Side-chain replacements in an antibody Fv against the DisA DAC domain

The starting design was an antibody Fv set mainly against loops and a helix of the DAC domain of Clostridium botulinum DNA integrity scanning protein DisA. All structures and binding effects here are model predictions, so experiments might show otherwise.

Target: DKELMNILKIMAPGTPLREGLENILRAKTGGLLILGDSDQILKLVDGGFKINSEYSPSYVYELAKMDGSIVLSSDLKKILCANAQLIPDSSIPTFETGTRHRTADRVAKQTGAIVIAISQRRNIITVYKGGIKYVLRDS

Starting design: VH: QVQLVQSGAEVKKPGASVKVSCKASGYTFTNFDIHWVRQAPGQGLEWMGYIEPGSGNTKYNEKFRGKATMTSDTSASTAYMELSSLRSDDTAVYYCARPKPYEDYLDYWGQGTTVTVSS VL: DIVMTQSPSTLSASVGDRVTITCKASQDIYEELAWYQQKPGKAPKLLISDADTLESGVPSRFSGSGSGTEFTLTISSLQPDDFATYFCQQYYGEPYTFGQGTKLEIK

Predicted structure:
């Protein structure tokens, strides 16, 4: 309820985050994004390309064309890195199938961060936070 | 450079078992599922399942449950598939394969291991 | 299990021909379909993912199309290197089943 409302606010139509996610869907590249820059989050990040630029829906669109994931700052104002792998503790249980969604669910459970998985094939955006899963249905 | 190198061909008698290995290099082994695919002589490809190396979790095509056992050794970056109670119709080439990051279709394939079961 | 049915099972064609291979799914799989090429004695090679996305290094004469339950692989002008067996595979639902294959032979 309270956490769901916070998720809905940052993903509301017209927000810069929502515009970026919709751009990725239109690009048909898929995506995996984590929102947060705490030490716990950053130590899960393996490799990648350091960006450290101002957030822009058009920048995240271009960066999502690379493999891997995108890390955004906690205040959603910066893109920290792209083309990175998120390495959660594999012992964390998940009911998700498919590598992207399993990774997203585990990272969200492990860190408490908001993690967003984009399936361009099904035109679905799934948001994970803690044990909460919210599916945006656009059809 | 991602590579999957499989163990050599095996010739076995009915009733025996065989363990095929798949050594991964060029990436972090525990970050990706390893799938196993079988191909009987002159036949198509059959998806057998996958293992998630870090957790040891497996998913099997029900056709192969009880026949195949998938394991991994993370310290050796190696996945294994053991076939038990071999019969002549287990004769096939067995491939290991890895998907692209965050995908489930198979981008990198091992060279295949031929297992022949004959009297 | 999601059944993937390919047609034809065997296709004879000449260099330069346009060929089309069809794959049908027993249920809606959206675009979660890949095409592989396999030459004798070799492992399969990924050609196309997500029904229509050409993999890097794959010649542009290959293309894929379709969604839902019907998919096609097209080779616009057949080359000698293209004589091989082609498989579709769905990854919408486990088990991730393959079609039975289409053998493309020289006429």
């Amino acid at each position: 309820d309270k956490e769901l409302m916070n998720i809905l606010k940052i993903m509301a139509p017209g927000t810069p985050l929502r515009e970026g996610l919709e751009n990725i869907l239109r690009a048909k590249t898929g995506g995996l994004l984590i929102l947060g820059d705490s030490d716990q989050i950053l130590k899960l990040v393996d490799g990648g390309f350091k960006i450290n630029s101002e957030y822009s829906p058009s920048y995240v669109y271009e960066l999502a064309k690379m493999d891997g994931s995108i890390v955004l700052s906690s205040d959603l104002k910066k893109i920290l890195c792209a083309n990175a792998q998120l390495i959660p503790d594999s012992s964390i249980p998940t009911f998700e199938t498919g590598t992207r969604h399993r990774t997203a669910d585990r990272v969200a459970k492990q860190t408490g961060a908001i993690v967003i998985a984009i399936s361009q094939r099904r035109n679905i955006i799934t948001v994970y936070k803690g044990g909460i899963k919210y599916v945006l249905r656009d059809s | 450079q991602v590579q999957l190198v499989q163990s050599g061909a095996e010739v076995k008698k009915p009733g025996a078992s065989v363990k095929v290995s798949c050594k991964a290099s060029g990436y972090t082994f525990t970050n990706f599922d390893i799938h196993w695919v079988r191909q009987a002589p002159g036949q198509g490809l059959e998806w057998m399942g996958y293992i998630e190396p870090g957790s040891g979790n497996t998913k099997y095509n029900e056709k192969f449950r009880g026949k195949a056992t998938m394991t991994s050794d993370t310290s050796a970056s190696t996945a294994y598939m053991e076939l038990s109670s071999l019969r002549s119709d287990d004769t096939a080439v067995y491939y290991c394969a890895r998907p692209k990051p965050y995908e489930d279709y198979l981008d990198y394939w091992g060279q295949g291991t031929t297992v022949t079961v004959s009297s | 299990d999601i059944v993937m049915t390919q047609s034809p099972s065997t296709l004879s064609a000449s260099v330069g021909d346009r060929v089309t291979i069809t794959c049908k799914a027993s249920q809606d799989i959206y675009e979660e379909l890949a095409w592989y090429q396999q030459k004798p004695g070799k492992a399969p090679k990924l050609l196309i993912s997500d029904a229509d996305t050409l993999e890097s290094g794959v010649p542009s004469r290959f293309s894929g199309s379709g969604s839902g339950t019907e998919f096609t692989l097209t080779i616009s002008s057949l080359q000698p290197d293209d004589f091989a067996t082609y498989f579709c595979q769905q990854y919408y639902g486990e088990p991730y089943t393959f079609g039975q294959g289409t053998k493309l032979e020289i006429k």

With each chain numbered sequentially, heavy-chain Y102 in CDR-H3 sat among target L32, G68, R100 and T103, while heavy-chain E103 formed salt bridges with target R100 and R121. Heavy-chain D33 and E52 paired with target R102, and the light chain gathered around target R121 and R122. Each variant was compared with the best design up to that point, called the parent sequence.

Heavy-chain P101->L / light-chain E32->D ranked better and became the parent sequence. The proline had only grazed target D67, whereas leucine lay against target G68 and Q85, plausibly filling more space. The shorter light-chain acid kept both salt bridges to target R121 and R122. Neither replacement was tested alone.

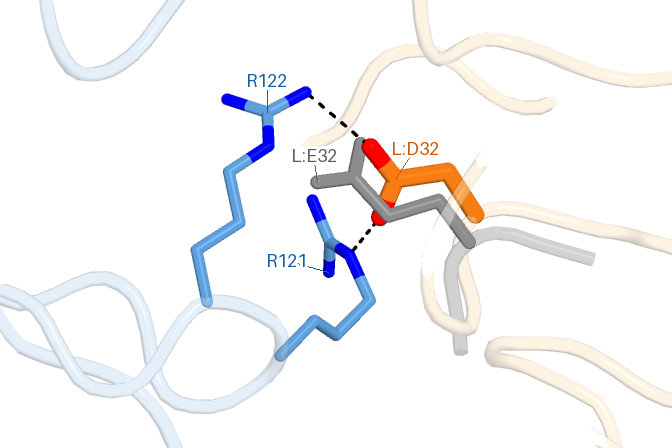
Light-chain E32->D beside target R121 and R122, with the old side chain gray, the new one orange and target residues blue. Only one of the repeated predictions is pictured each time, with dashes for its possible hydrogen bonds; the text follows the consensus of the predictions, so the two can differ.

With heavy-chain E103->Y / light-chain E31->Y, predicted binding was reduced. The heavy-chain tyrosine traded salt bridges with target R100 and R121 for a hydrogen bond to the backbone of target T29, probably a poor exchange between two positive charges. Light-chain position 31 touched target R121 either way.

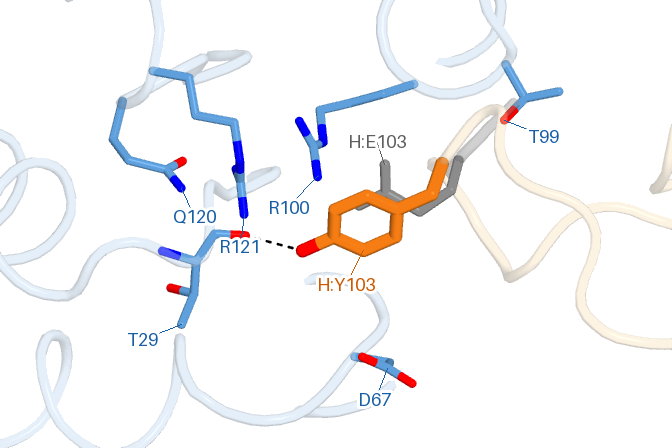
Heavy-chain E103->Y near target T29, R100 and R121.

Heavy-chain N31->H / light-chain E31->W was expected to hurt. In CDR-H1, histidine stayed against target Q85 and I87 but lacked asparagine's side-chain hydrogen bonds to target D46 and Q85. Tryptophan still met target R121, though it put neutral bulk where an acid had been, and light-chain Y30 lost contact with target R122.

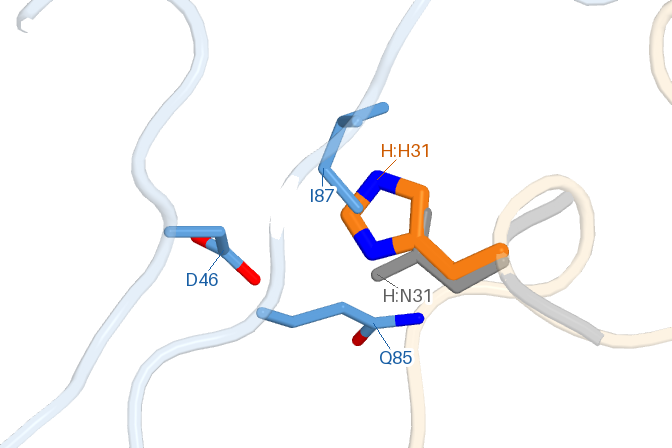
Heavy-chain N31->H beside target D46, Q85 and I87.

The variant light-chain D32->E / Y91->S ranked worse. Glutamate kept the salt bridge to target R121 but not to R122, although it had reached both in the starting design. Light-chain position 91 only brushed target R121 before and after. The ring may have supported its neighbours, but the contacts did not settle that.

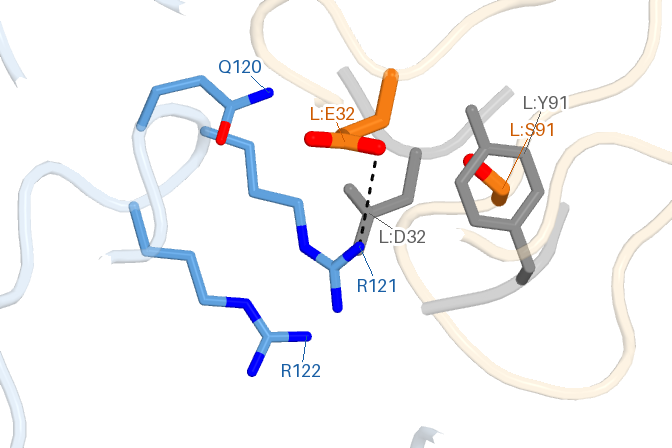
Light-chain D32->E / Y91->S near target Q120, R121 and R122.

Heavy-chain N31->H / light-chain E55->Q / light-chain E94->L was expected to enhance affinity, and all three were carried forward. In CDR-L3, leucine settled against target T97, which glutamate had hardly reached and whose methyl group could suit a nonpolar partner. Histidine again gave up side-chain hydrogen bonds while staying on target Q85 and I87, and light-chain position 55 had no lasting target contact. The same histidine had now appeared in both a loss and a gain, so the accompanying replacements evidently mattered.

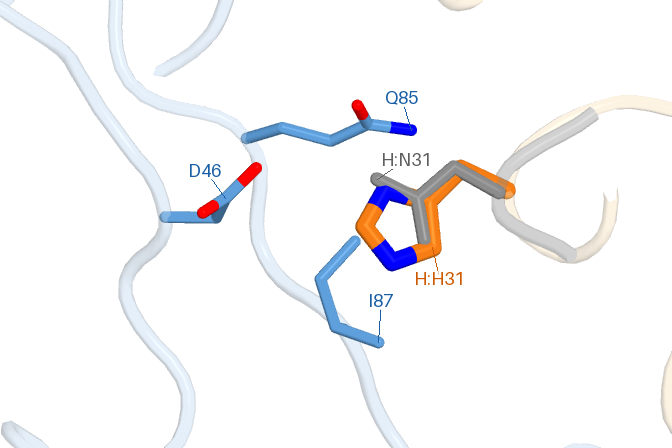
Heavy-chain N31->H with target D46, Q85 and I87.

Heavy-chain H31->F / Y102->N was predicted to be very harmful. Tyrosine had touched target L32, G68, Q85, R100 and T103 and hydrogen-bonded to the backbone of target L86. Asparagine retained only target R100, probably being too small to span the site. Phenylalanine stayed on target Q85 and I87 but lost the backbone hydrogen bond to the former.

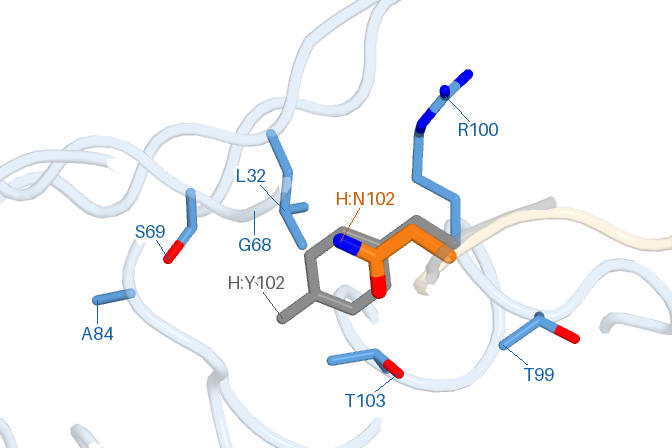
Heavy-chain Y102->N among target L32, G68, R100 and T103.

Heavy-chain H31->Q / Y102->L ranked far worse. Glutamine still touched target I87 and hydrogen-bonded to target Q85. Leucine preserved much of tyrosine's packing but lost target Q85 and the bond to target L86. This suggested that the site needed the reach and hydroxyl of tyrosine as well as a hydrophobic surface.

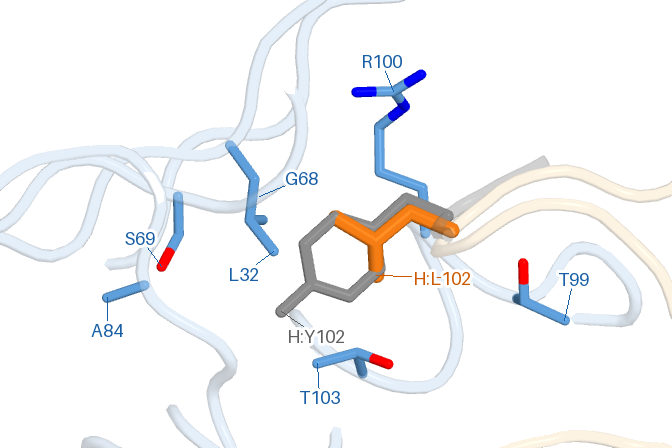
Heavy-chain Y102->L among target L32, G68, T99, R100 and T103.

Heavy-chain D107->L / light-chain G93->A was expected to help slightly and became the parent sequence. Neither position, in CDR-H3 and CDR-L3 respectively, made consistent contact with the target before or after, so the contacts did not explain the small gain.

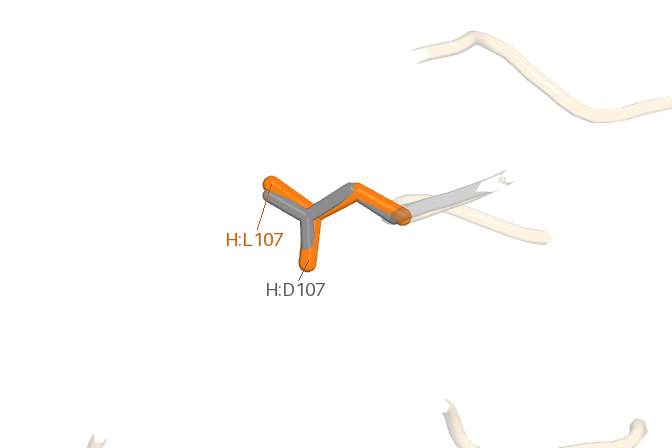
Heavy-chain D107->L, with no target residue near enough to draw.

After heavy-chain E103->D / light-chain D32->W, predicted binding was greatly reduced. Aspartate, one methylene shorter, held target R100 but no longer reached R121. Tryptophan lay against target R121 and R122 without the former salt bridges. Heavy-chain D104 picked up target R121, apparently too little to offset the lost charge pairing.

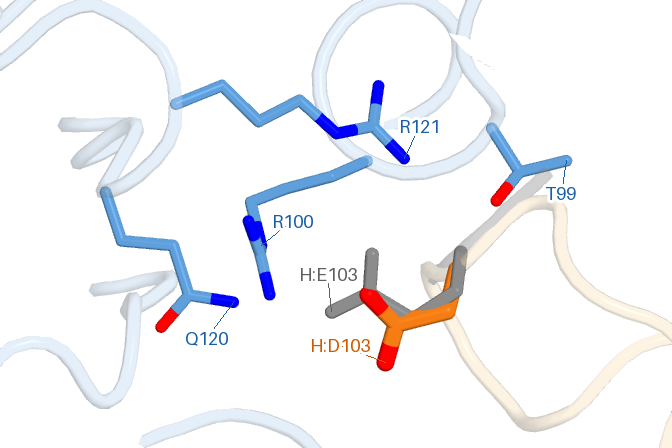
Heavy-chain E103->D near target T99, R100 and R121.

Heavy-chain S55->T / heavy-chain Y102->S / light-chain D50->T ranked far worse. The complex could not be placed reliably, leaving the new contacts unknown. The variant removed the extensively packed tyrosine and an acid that had engaged target Q120 and R121, and it altered the serine against target S90. Any of these could have contributed.

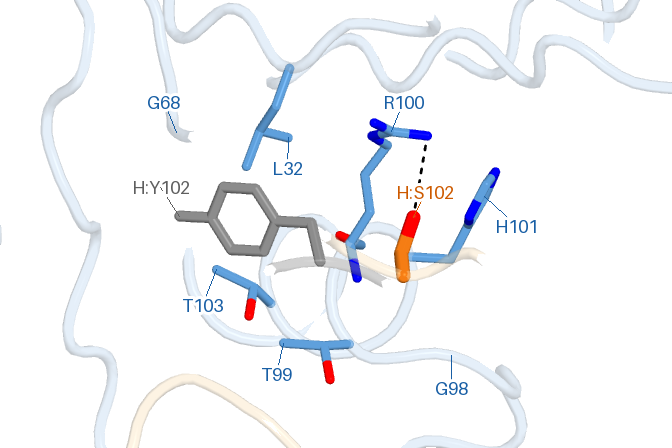
Heavy-chain Y102->S with target L32, G68, R100 and T103.

Light-chain Y30->I / D32->Q left predicted binding essentially unchanged, and the parent sequence stayed. Isoleucine touched both target R121 and R122, where tyrosine had touched only the latter. Glutamine exchanged two salt bridges for a hydrogen bond to target R122. Meanwhile target R121 left heavy-chain E103 and light-chain D50 to pair with light-chain E31 and D52, so nearby acids seemed able to compensate.

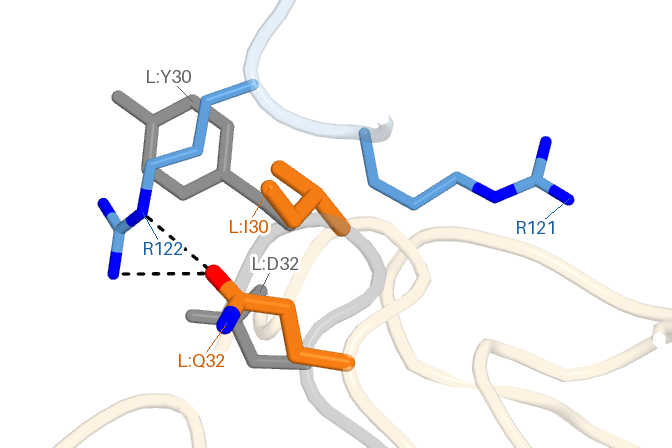
Light-chain Y30->I / D32->Q beside target R121 and R122.

Heavy-chain H31->N / light-chain D32->E / light-chain A93->S was predicted to be harmless but no better, and was not kept. Asparagine regained its hydrogen bonds to target D46 and Q85, glutamate bridged target R121 and R122, and serine made no lasting contact. Light-chain L94 slipped off target T97, but these mild replacements largely preserved the interface chemistry.

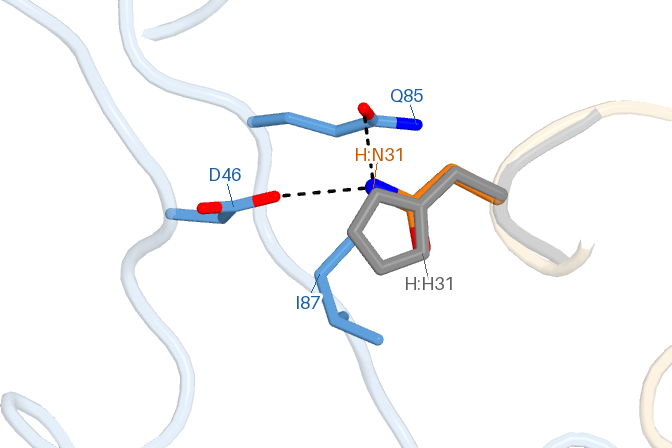
Heavy-chain H31->N beside target D46, Q85 and I87.

Heavy-chain L101->K / light-chain E31->D was expected to reduce affinity sharply. Lysine touched target D67, G68 and Q85 as leucine had, but formed no salt bridge, perhaps leaving its charge partly buried without a partner. The shorter light-chain acid switched from target R121 to R122, and heavy-chain E103 and light-chain D32 each lost a contact with target R121.

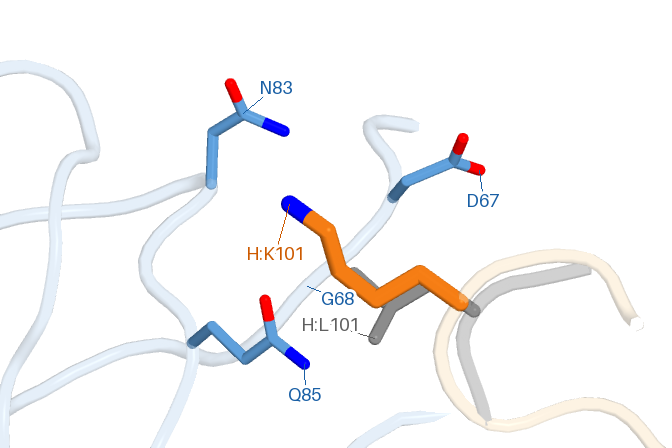
Heavy-chain L101->K near target D67, G68, N83 and Q85.

For heavy-chain E52->T / heavy-chain S55->N / light-chain Y91->D, predicted binding was much reduced, and no dependable binding geometry emerged. In the parent sequence, the glutamate had bridged target R102 and R106, the serine had met target S90, and the tyrosine had rested on target R121. Removing an acid from those two helical arginines was one plausible cost.

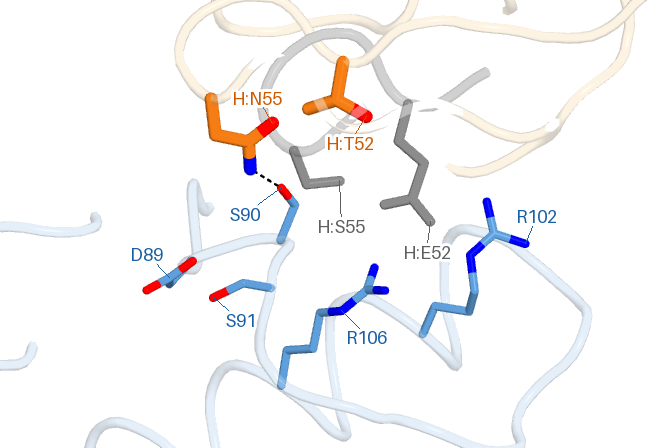
Heavy-chain E52->T / S55->N with target S90, R102 and R106.

Heavy-chain H31->R / L101->K / L107->D ranked far worse. Arginine gained a salt bridge to target D46, but lysine only skimmed target D67 and G68 and lost leucine's contact with target Q85. Heavy-chain position 107 still had no regular target contact. Both variants with this lysine fared badly, consistent with a preference for an uncharged side chain, though neither isolated it.

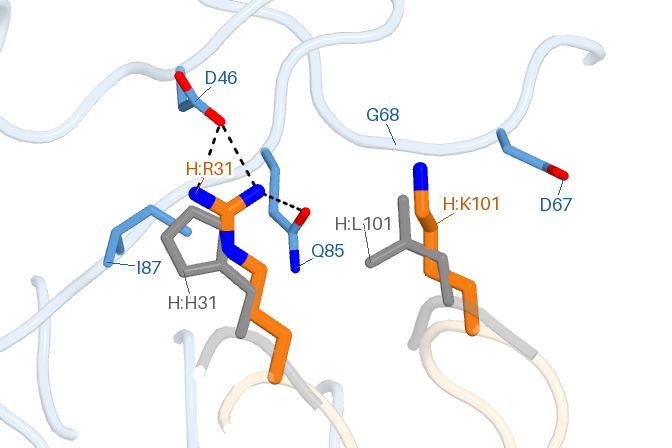
Heavy-chain H31->R / L101->K near target D46, D67, G68 and Q85.

The best design was therefore the parent sequence carrying heavy-chain N31->H / P101->L / D107->L and light-chain E32->D / E55->Q / G93->A / E94->L. It ranked far better than the start, and its interface was predicted with confidence.

Final design: VH: QVQLVQSGAEVKKPGASVKVSCKASGYTFTHFDIHWVRQAPGQGLEWMGYIEPGSGNTKYNEKFRGKATMTSDTSASTAYMELSSLRSDDTAVYYCARPKLYEDYLLYWGQGTTVTVSS VL: DIVMTQSPSTLSASVGDRVTITCKASQDIYEDLAWYQQKPGKAPKLLISDADTLQSGVPSRFSGSGSGTEFTLTISSLQPDDFATYFCQQYYALPYTFGQGTKLEIK

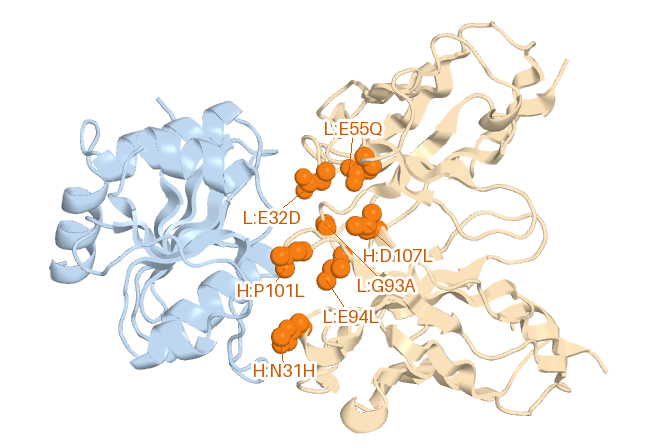
The whole final complex, with the target pale blue, the binder pale orange and side chains that differ from the start as orange spheres.

Taken together, with the caution that replacements always came in groups, the predictions favored a CDR-H3 built around three heavy-chain residues. Leucine at 101 covered target G68 and Q85, tyrosine at 102 packed broadly and hydrogen-bonded to the backbone of target L86, and glutamate at 103 was long enough to reach both target R100 and R121.

Around that core they favored acids facing the target's arginines: heavy-chain D33 and E52 at the target R102 and R106 patch, and light-chain D32 and D50, flanked by tyrosines, at target R121 and R122. Leucine at light-chain 94 fitted against target T97. There was room for histidine or asparagine at heavy-chain 31, and for either acid at light-chain 32, or even glutamine when neighbouring acids took over. The predictions disfavored variants that shrank heavy-chain Y102, shortened or neutralized heavy-chain E103, put lysine at heavy-chain 101, placed large aromatics at light-chain 31 or 32, or gave up heavy-chain E52, light-chain D50 or light-chain Y91.